Biochemist: The target is a glutaredoxin family protein from Wielerella bovis: MKKSSIMLFISLAMFACSSEVSYKTEDVQALAQSVKAHEITLYGTADCIYCTQAKQWLNQNQFAFTDCDINNNAQCAAQFKHHQGYGTPLIVIQRHGKQHIMRNGFDSDEFLLALQSGK

The starting binder is a nanobody: QVQLVESGGGSVQAGGSLRLSCAASGSIDSMFRLGWYRQAPGKQRELVAAIDGNGQTLYADFVKGRFTISRDNAKNTVYLQMNSLKPEDTAVYYCKASRIERDTLGKQATYWGQGTQVTVSS

This is the structural model for those sequences.
């Protein structure tokens, strides 16, 4: 058995998983220019690692959004409960007369598709 | 910790129907977000449909009402009903499951299936 062949296949599989995003950078940038801060609300906490990662992704792609800290803002906490939040981040997208709620963490593919839903 | 196995793929003529199933080895509760992706030869993998624990669904524009995602938590299974199939739907279809932990740190786990081939002939 040759170790080298097995490790090469494992490396390719890992890179294939990391390239699952289907959107081009130019398409994402155009979409970000069309989005207003009130259309995206992120409910989170200051010590939430995946909240920080979601905000980093949004900022890197120049998406405007409303940052709603549920530990330091009573209205944000009430809204989080109203949206049946049970973990952070919770993202609410209100666009084109439709609402999409990401209760199961941030997924960039779902986020980008939800922004375009209802056209 | 969770393994996903797709089934129900195969060959069909254009206009036909297929139902894909994705069985999970572990329990799928309402904290799981479930989805179907596809990858055609020479193309990047793309989201087809997603469903959350509350039954909220999301579909890619190319679906145009032809596909329906559903979940059965008692059977630990997610489905994709594909109707009015076109040759451009030919791809490997992958199941994805992700969940957020109830921990305030927002931990998230992601699992992928190995895929099932769908071939639509004209």
């Amino acid at each position: 058995m040759k170790k080298s062949s097995i490790m090469l296949f494992i490396s390719l599989a890992m890179f294939a998983c990391s390239s699952e995003v289907s959107y081009k950078t130019e398409d994402v940038q155009a979409l970000a220019q069309s989005v207003k801060a009130h259309e995206i609300t992120l409910y989170g906490t200051a010590d939430c690692i995946y909240c920080t990662q979601a905000k980093q992704w949004l900022n890197q792609n120049q998406f405007a959004f409303t940052d709603c800290d549920i530990n330091n803002n009573a209205q944000c906490a009430a809204q989080f409960k109203h949206h049946q939040g049970y973990g952070t981040p919770l993202i609410v997208i209100q666009r084109h007369g439709k609402q999409h709620i990401m209760r199961n963490g941030f997924d960039s593919d779902e986020f980008l598709l939800a922004l375009q839903s209802g056209k | 910790q969770v393994q996903l196995v797709e089934s129900g793929g195969g060959s069909v003529q254009a206009g036909g129907s297929l139902r894909l199933s994705c069985a999970a080895s572990g329990s799928i509760d309402s904290m799981f977000r479930l989805g179907w992706y596809r990858q055609a030869p020479g193309k990047q993998r793309e989201l087809v449909a997603a469903i959350d624990g509350n039954g909220q669904t999301l579909y890619a524009d190319f679906v145009k009402g032809r596909f329906t995602i559903s979940r059965d938590n008692a059977k630990n299974t997610v489905y994709l009903q594909m109707n009015s199939l076109k040759p451009e739907d030919t791809a490997v279809y992958y199941c994805k499951a992700s969940r957020i932990e109830r921990d305030t740190l927002g931990k998230q786990a992601t699992y992928w299936g190995q895929g099932t081939q769908v071939t639509v002939s004209s």

Both chains are numbered sequentially, not by an antibody scheme. Where does the binder sit?

Structural biologist: Against the target's R103 to D107 loop and the following helix, which presents acidic D109 and E110 beside nonpolar L113 and A114. Every structure and binding effect I describe is computed, not measured in a laboratory.

Biochemist: In the binder's CDR2, N54 hydrogen-bonds to target Q84 and rests on R103, while L58 lies against target H100, E110, L113 and A114. How would N54->G with L58->V alter the interaction?

Structural biologist: They are predicted to weaken it. No reliable pose emerges. Both shorter side chains may give up useful contact, but I can't separate their effects.

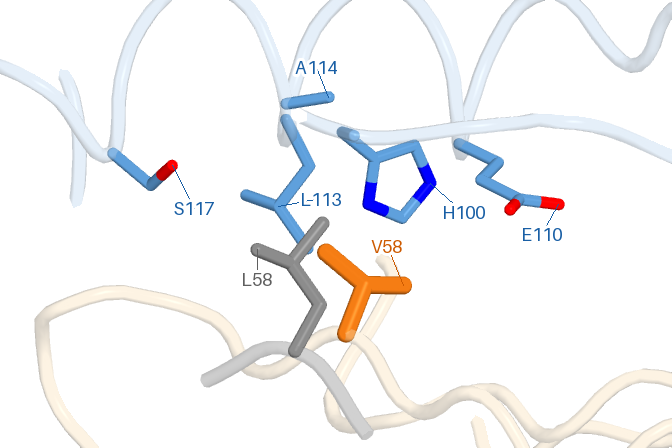
L58->V near target H100, E110, L113 and A114, with the old side chain gray, the new one orange and target residues blue. In every panel, a dashed line is a polar contact in that particular model; the description keeps to bonds found in a majority of the models.

Biochemist: Binder Y59 only grazes target L113. Is Y59->F favourable?

Structural biologist: It is neutral in the prediction, so the parent stays. Phenylalanine grazes L113 too, suggesting that the hydroxyl adds little here.

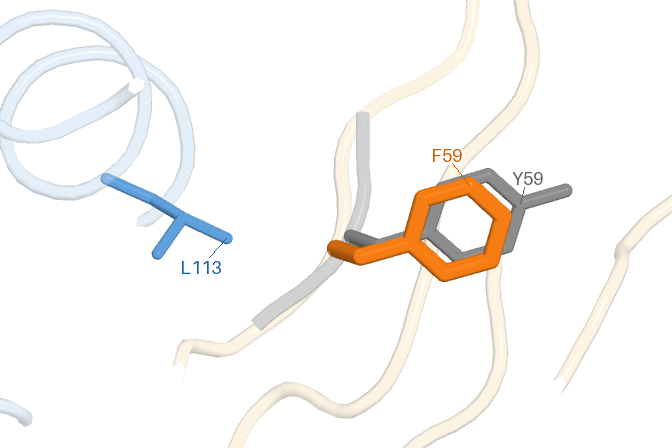
Y59->F beside target L113.

Biochemist: In CDR3, G106 brushes target Y50. How does binding shift, if at all, with G106->P?

Structural biologist: Predicted binding shifts downward. Proline still only brushes Y50, and among other rearrangements binder R33 loses its hydrogen bond to the target's N104 backbone. Proline may restrict a loop that benefits from glycine's flexibility.

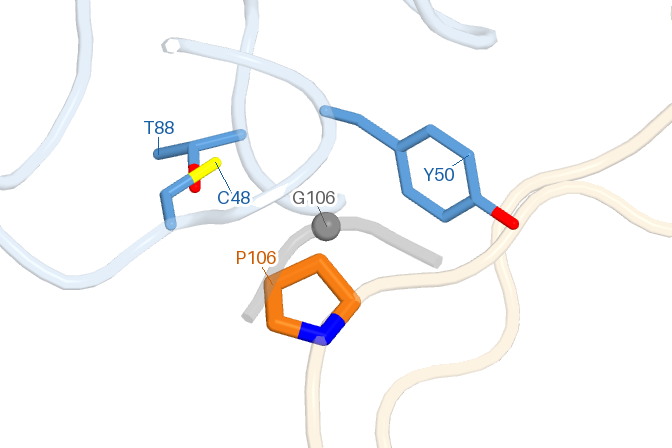
G106->P with target C48, Y50 and T88.

Biochemist: Back to binder L58, lying against target H100, E110, L113 and A114. Weaker or stronger with L58->Y alone?

Structural biologist: Much weaker, by prediction. The binder has no dependable placement, perhaps because the larger, flat ring cannot fit where leucine does.

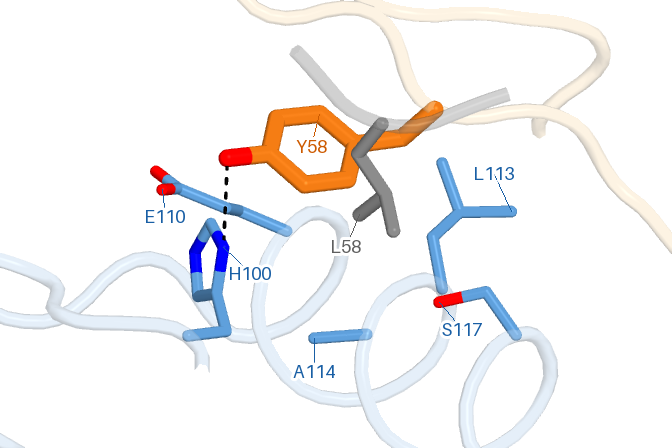
L58->Y with target H100, E110, L113 and A114.

Biochemist: K107 in CDR3 makes glancing contact with target Y50. Hypothetically, would K107->R make binding worse or better?

Structural biologist: Better in the model, and this variant becomes the parent. The arginine has no steady partner, but binder D103 gains a backbone hydrogen bond with target T88, and binder T104 one with target T45. Binder R33 loses its bonds to target N104 and D107 while settling against E110. The benefit may be indirect, through the shape of CDR3.

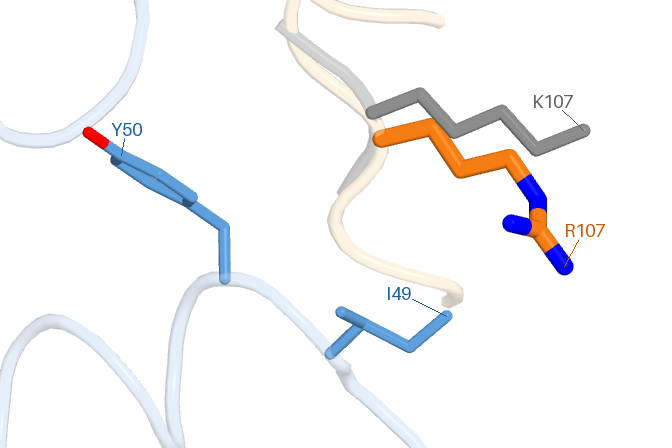
K107->R near target I49 and Y50.

Biochemist: Binder D103 now pairs backbone to backbone with target T88. Does D103->N make the binder stick better?

Structural biologist: No, it is expected to bind worse. Asparagine keeps no steady contact, and binder T104 stops resting on target T45 and T88. Since the original bond uses the backbone, aspartate's charge may help by holding the loop in shape.

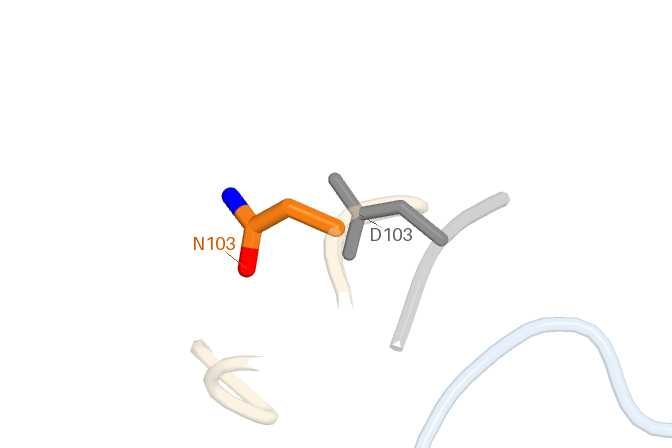
D103->N, with the old binder laid onto the new pose.

Biochemist: G53 in CDR2 just reaches target N104, and L105 in CDR3 shares a backbone hydrogen bond with target I49. What would G53->L with L105->H do to the interaction?

Structural biologist: The model says they would weaken it. The new leucine only skims target Y86 and N104, while histidine skims D47 through Y50 without that backbone bond. Its loss may matter, though either change could be responsible.

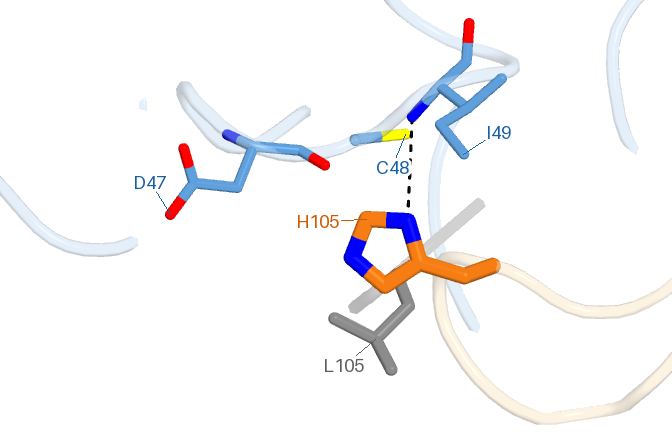
L105->H with target D47, C48 and I49.

Biochemist: In this parent, N54 hydrogen-bonds to target Q84 and Y86, and I100 in CDR3 rests on target G87 and N104. Is N54->D with I100->Y favourable?

Structural biologist: Yes, it is predicted to be favourable, and both changes carry forward. The pose shifts. Aspartate keeps the Y86 bond and forms a salt bridge with target R103. Tyrosine lies against target Y50, P89 and G105 and hydrogen-bonds to the F106 backbone. Binder G53 also gains a backbone bond to target N104. Charge pairing and a ring that can both pack and bond plausibly help, but this variant doesn't divide the credit.

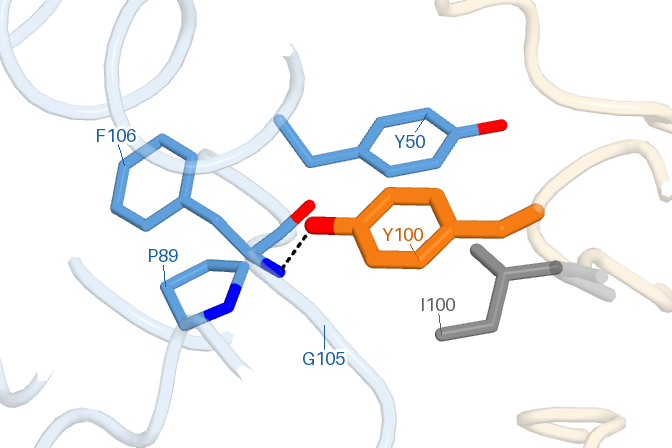
I100->Y with target Y50, P89, G105 and F106, the old binder laid onto the new pose.

Biochemist: With binder G53 bonded to target N104, and binder Y100 to target F106, which way does binding move with G53->A and Y100->F?

Structural biologist: Sharply downward, as computed. Alanine loses the backbone bond. Phenylalanine contacts target Y50, N104 and G105, but the F106 bond is gone. The missing hydroxyl, crowding by the added methyl, or both could explain it.

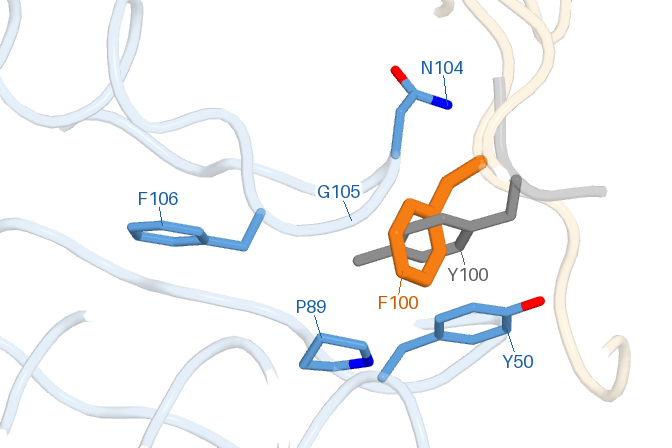
Y100->F with target Y50, P89, N104, G105 and F106.

Biochemist: Q108 in CDR3 hardly touches target F106. Is the binder weaker or stronger with Q108->T?

Structural biologist: Stronger in the prediction, making this the new parent. Threonine merely grazes target Y50, so the contacts don't explain the gain.

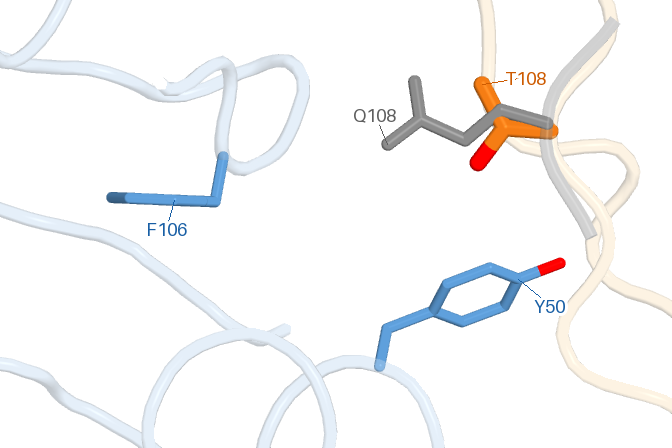
Q108->T near target Y50 and F106.

Biochemist: Binder Y59 skims target L113 and S117, while Y100 sits against target Y50, P89 and G105 and bonds to F106. Would Y59->N with Y100->W be worse or better?

Structural biologist: Far worse for modelled binding. Asparagine skims the same residues, but tryptophan lies on target G87 and N104 instead, without the F106 bond. Binder S30 and G53 lose their backbone bonds to target N104. The bigger ring may not fit tyrosine's place, though the change at 59 could contribute.

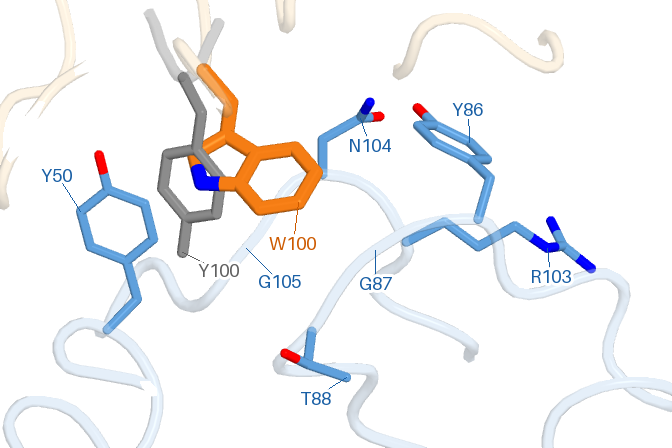
Y100->W with target Y50, G87, N104 and G105.

Biochemist: Binder D52 lightly touches target I101 and N104, and L58 still sits between target H100 and the helix. Does D52->E with L58->K improve binding?

Structural biologist: No, predicted binding is far worse, and there is no trustworthy pose to inspect. Putting a charge against target L113 and A114 may be costly even with E110 nearby, and the longer glutamate could also interfere.

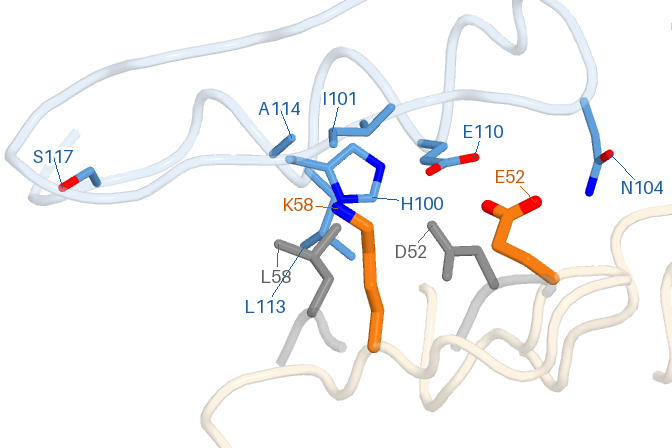
L58->K and D52->E with target H100, I101, N104, E110, L113 and A114.

Biochemist: How would L58->W alone affect the interaction at that same patch?

Structural biologist: It is expected to weaken it greatly. Again the model finds no convincing pose. Together with the tyrosine result, this suggests that the patch has too little room for a large aromatic side chain.

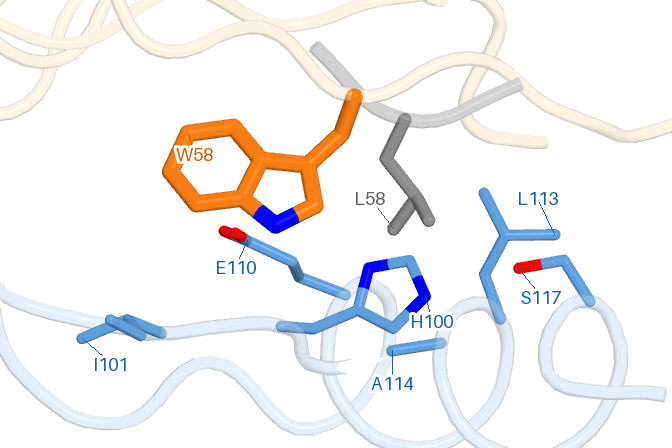
L58->W with target H100, I101, E110, L113 and A114.

Biochemist: R33 in CDR1 lies against target N104 and D107, bonding to the former's backbone and forming a salt bridge with the latter. Is R33->K favourable?

Structural biologist: No, it is strongly unfavourable in the prediction. The pose shifts, and lysine pairs with target E110 instead, touching N104 without a hydrogen bond. Binder S30 and G53 lose their bonds to that asparagine too. Positive charge alone seems insufficient, perhaps because arginine's broad guanidinium group can engage several partners at once.

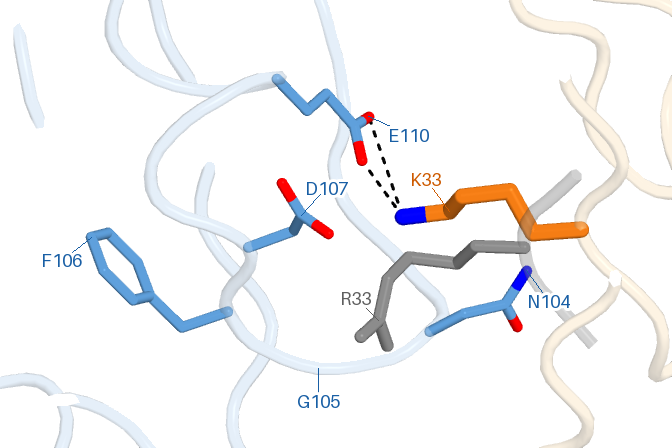
R33->K with target N104, D107 and E110.

Biochemist: Binder D54 bonds to target Y86 and pairs with R103. How does binding shift with the reversal D54->N?

Structural biologist: Computed binding shifts far downward. Asparagine bonds to target Q84 in place of both contacts. This isolates position 54: in this parent aspartate matters, probably through its charge pairing with R103.

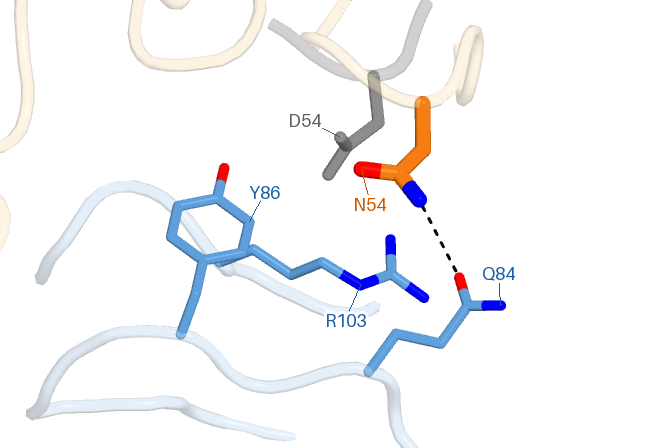
D54->N with target Q84, Y86 and R103.

Biochemist: S30 in CDR1 bonds through its backbone to target N104. Weaker or stronger with S30->E?

Structural biologist: Much weaker, the model predicts. That backbone bond survives, while binder D54 loses its bond to target Y86. The effect may be indirect, and the contacts don't fully explain its size.

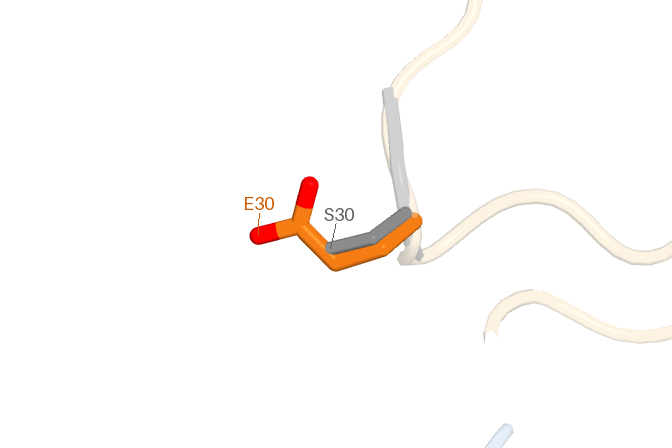
S30->E on the binder.

Biochemist: Returning to binder R33, which holds target D107 and the N104 backbone, would R33->N make binding worse or better?

Structural biologist: Far worse, by prediction. Asparagine still touches and hydrogen-bonds to target N104, but the salt bridge disappears, and binder G53, D54 and E101 lose hydrogen bonds to the target. Taken with lysine, this suggests that the position needs arginine's charge, reach and shape together.

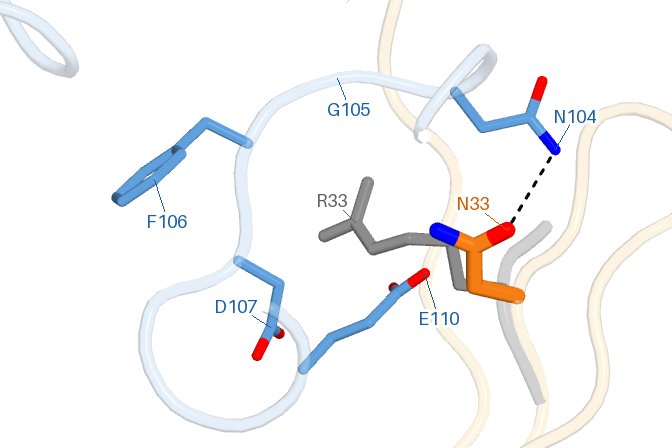
R33->N with target N104, D107 and E110.

Biochemist: Which design comes out best overall?

Structural biologist: The one carrying N54->D, I100->Y, K107->R and Q108->T. It is predicted to bind far better than the start, with a confidently modelled interface. Its sequence is: QVQLVESGGGSVQAGGSLRLSCAASGSIDSMFRLGWYRQAPGKQRELVAAIDGDGQTLYADFVKGRFTISRDNAKNTVYLQMNSLKPEDTAVYYCKASRYERDTLGRTATYWGQGTQVTVSS

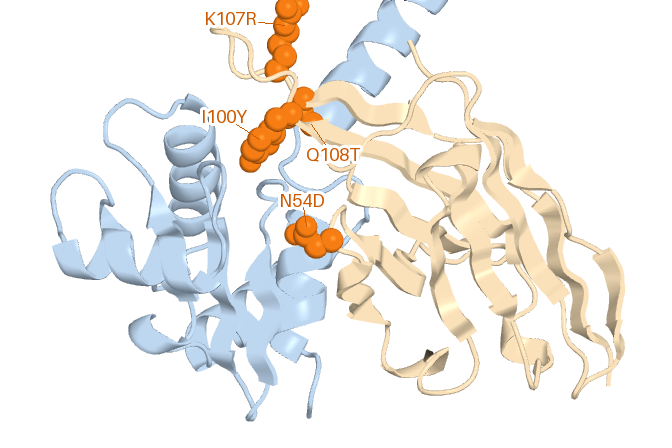
The whole final complex, with the target pale blue, the binder pale orange and side chains that differ from the start as orange spheres.

Biochemist: So what does this target want from a binder?

Structural biologist: The predictions favour arginine at binder position 33 for target N104 and D107, aspartate at 54 for target R103 and Y86, and leucine at 58 against target H100 and the helix. Tyrosine at 100 appears to suit target Y50, P89 and the F106 backbone, although it is never changed alone. Binder R107 and T108 help for less clear reasons.

Binder Y37 and L47 also cover the helix, and K96 pairs with target D107, though none is varied. Backbone hydrogen bonds tie binder S30 and G53 to target N104, and CDR3 to target Y50 and Q53.

In the binder, the predictions argue against large rings at 58, lysine or asparagine at 33, neutralising D54 or D103, glutamate at 30 and proline at 106. Keeping glycine at 53 also looks prudent, though that evidence comes only from paired changes.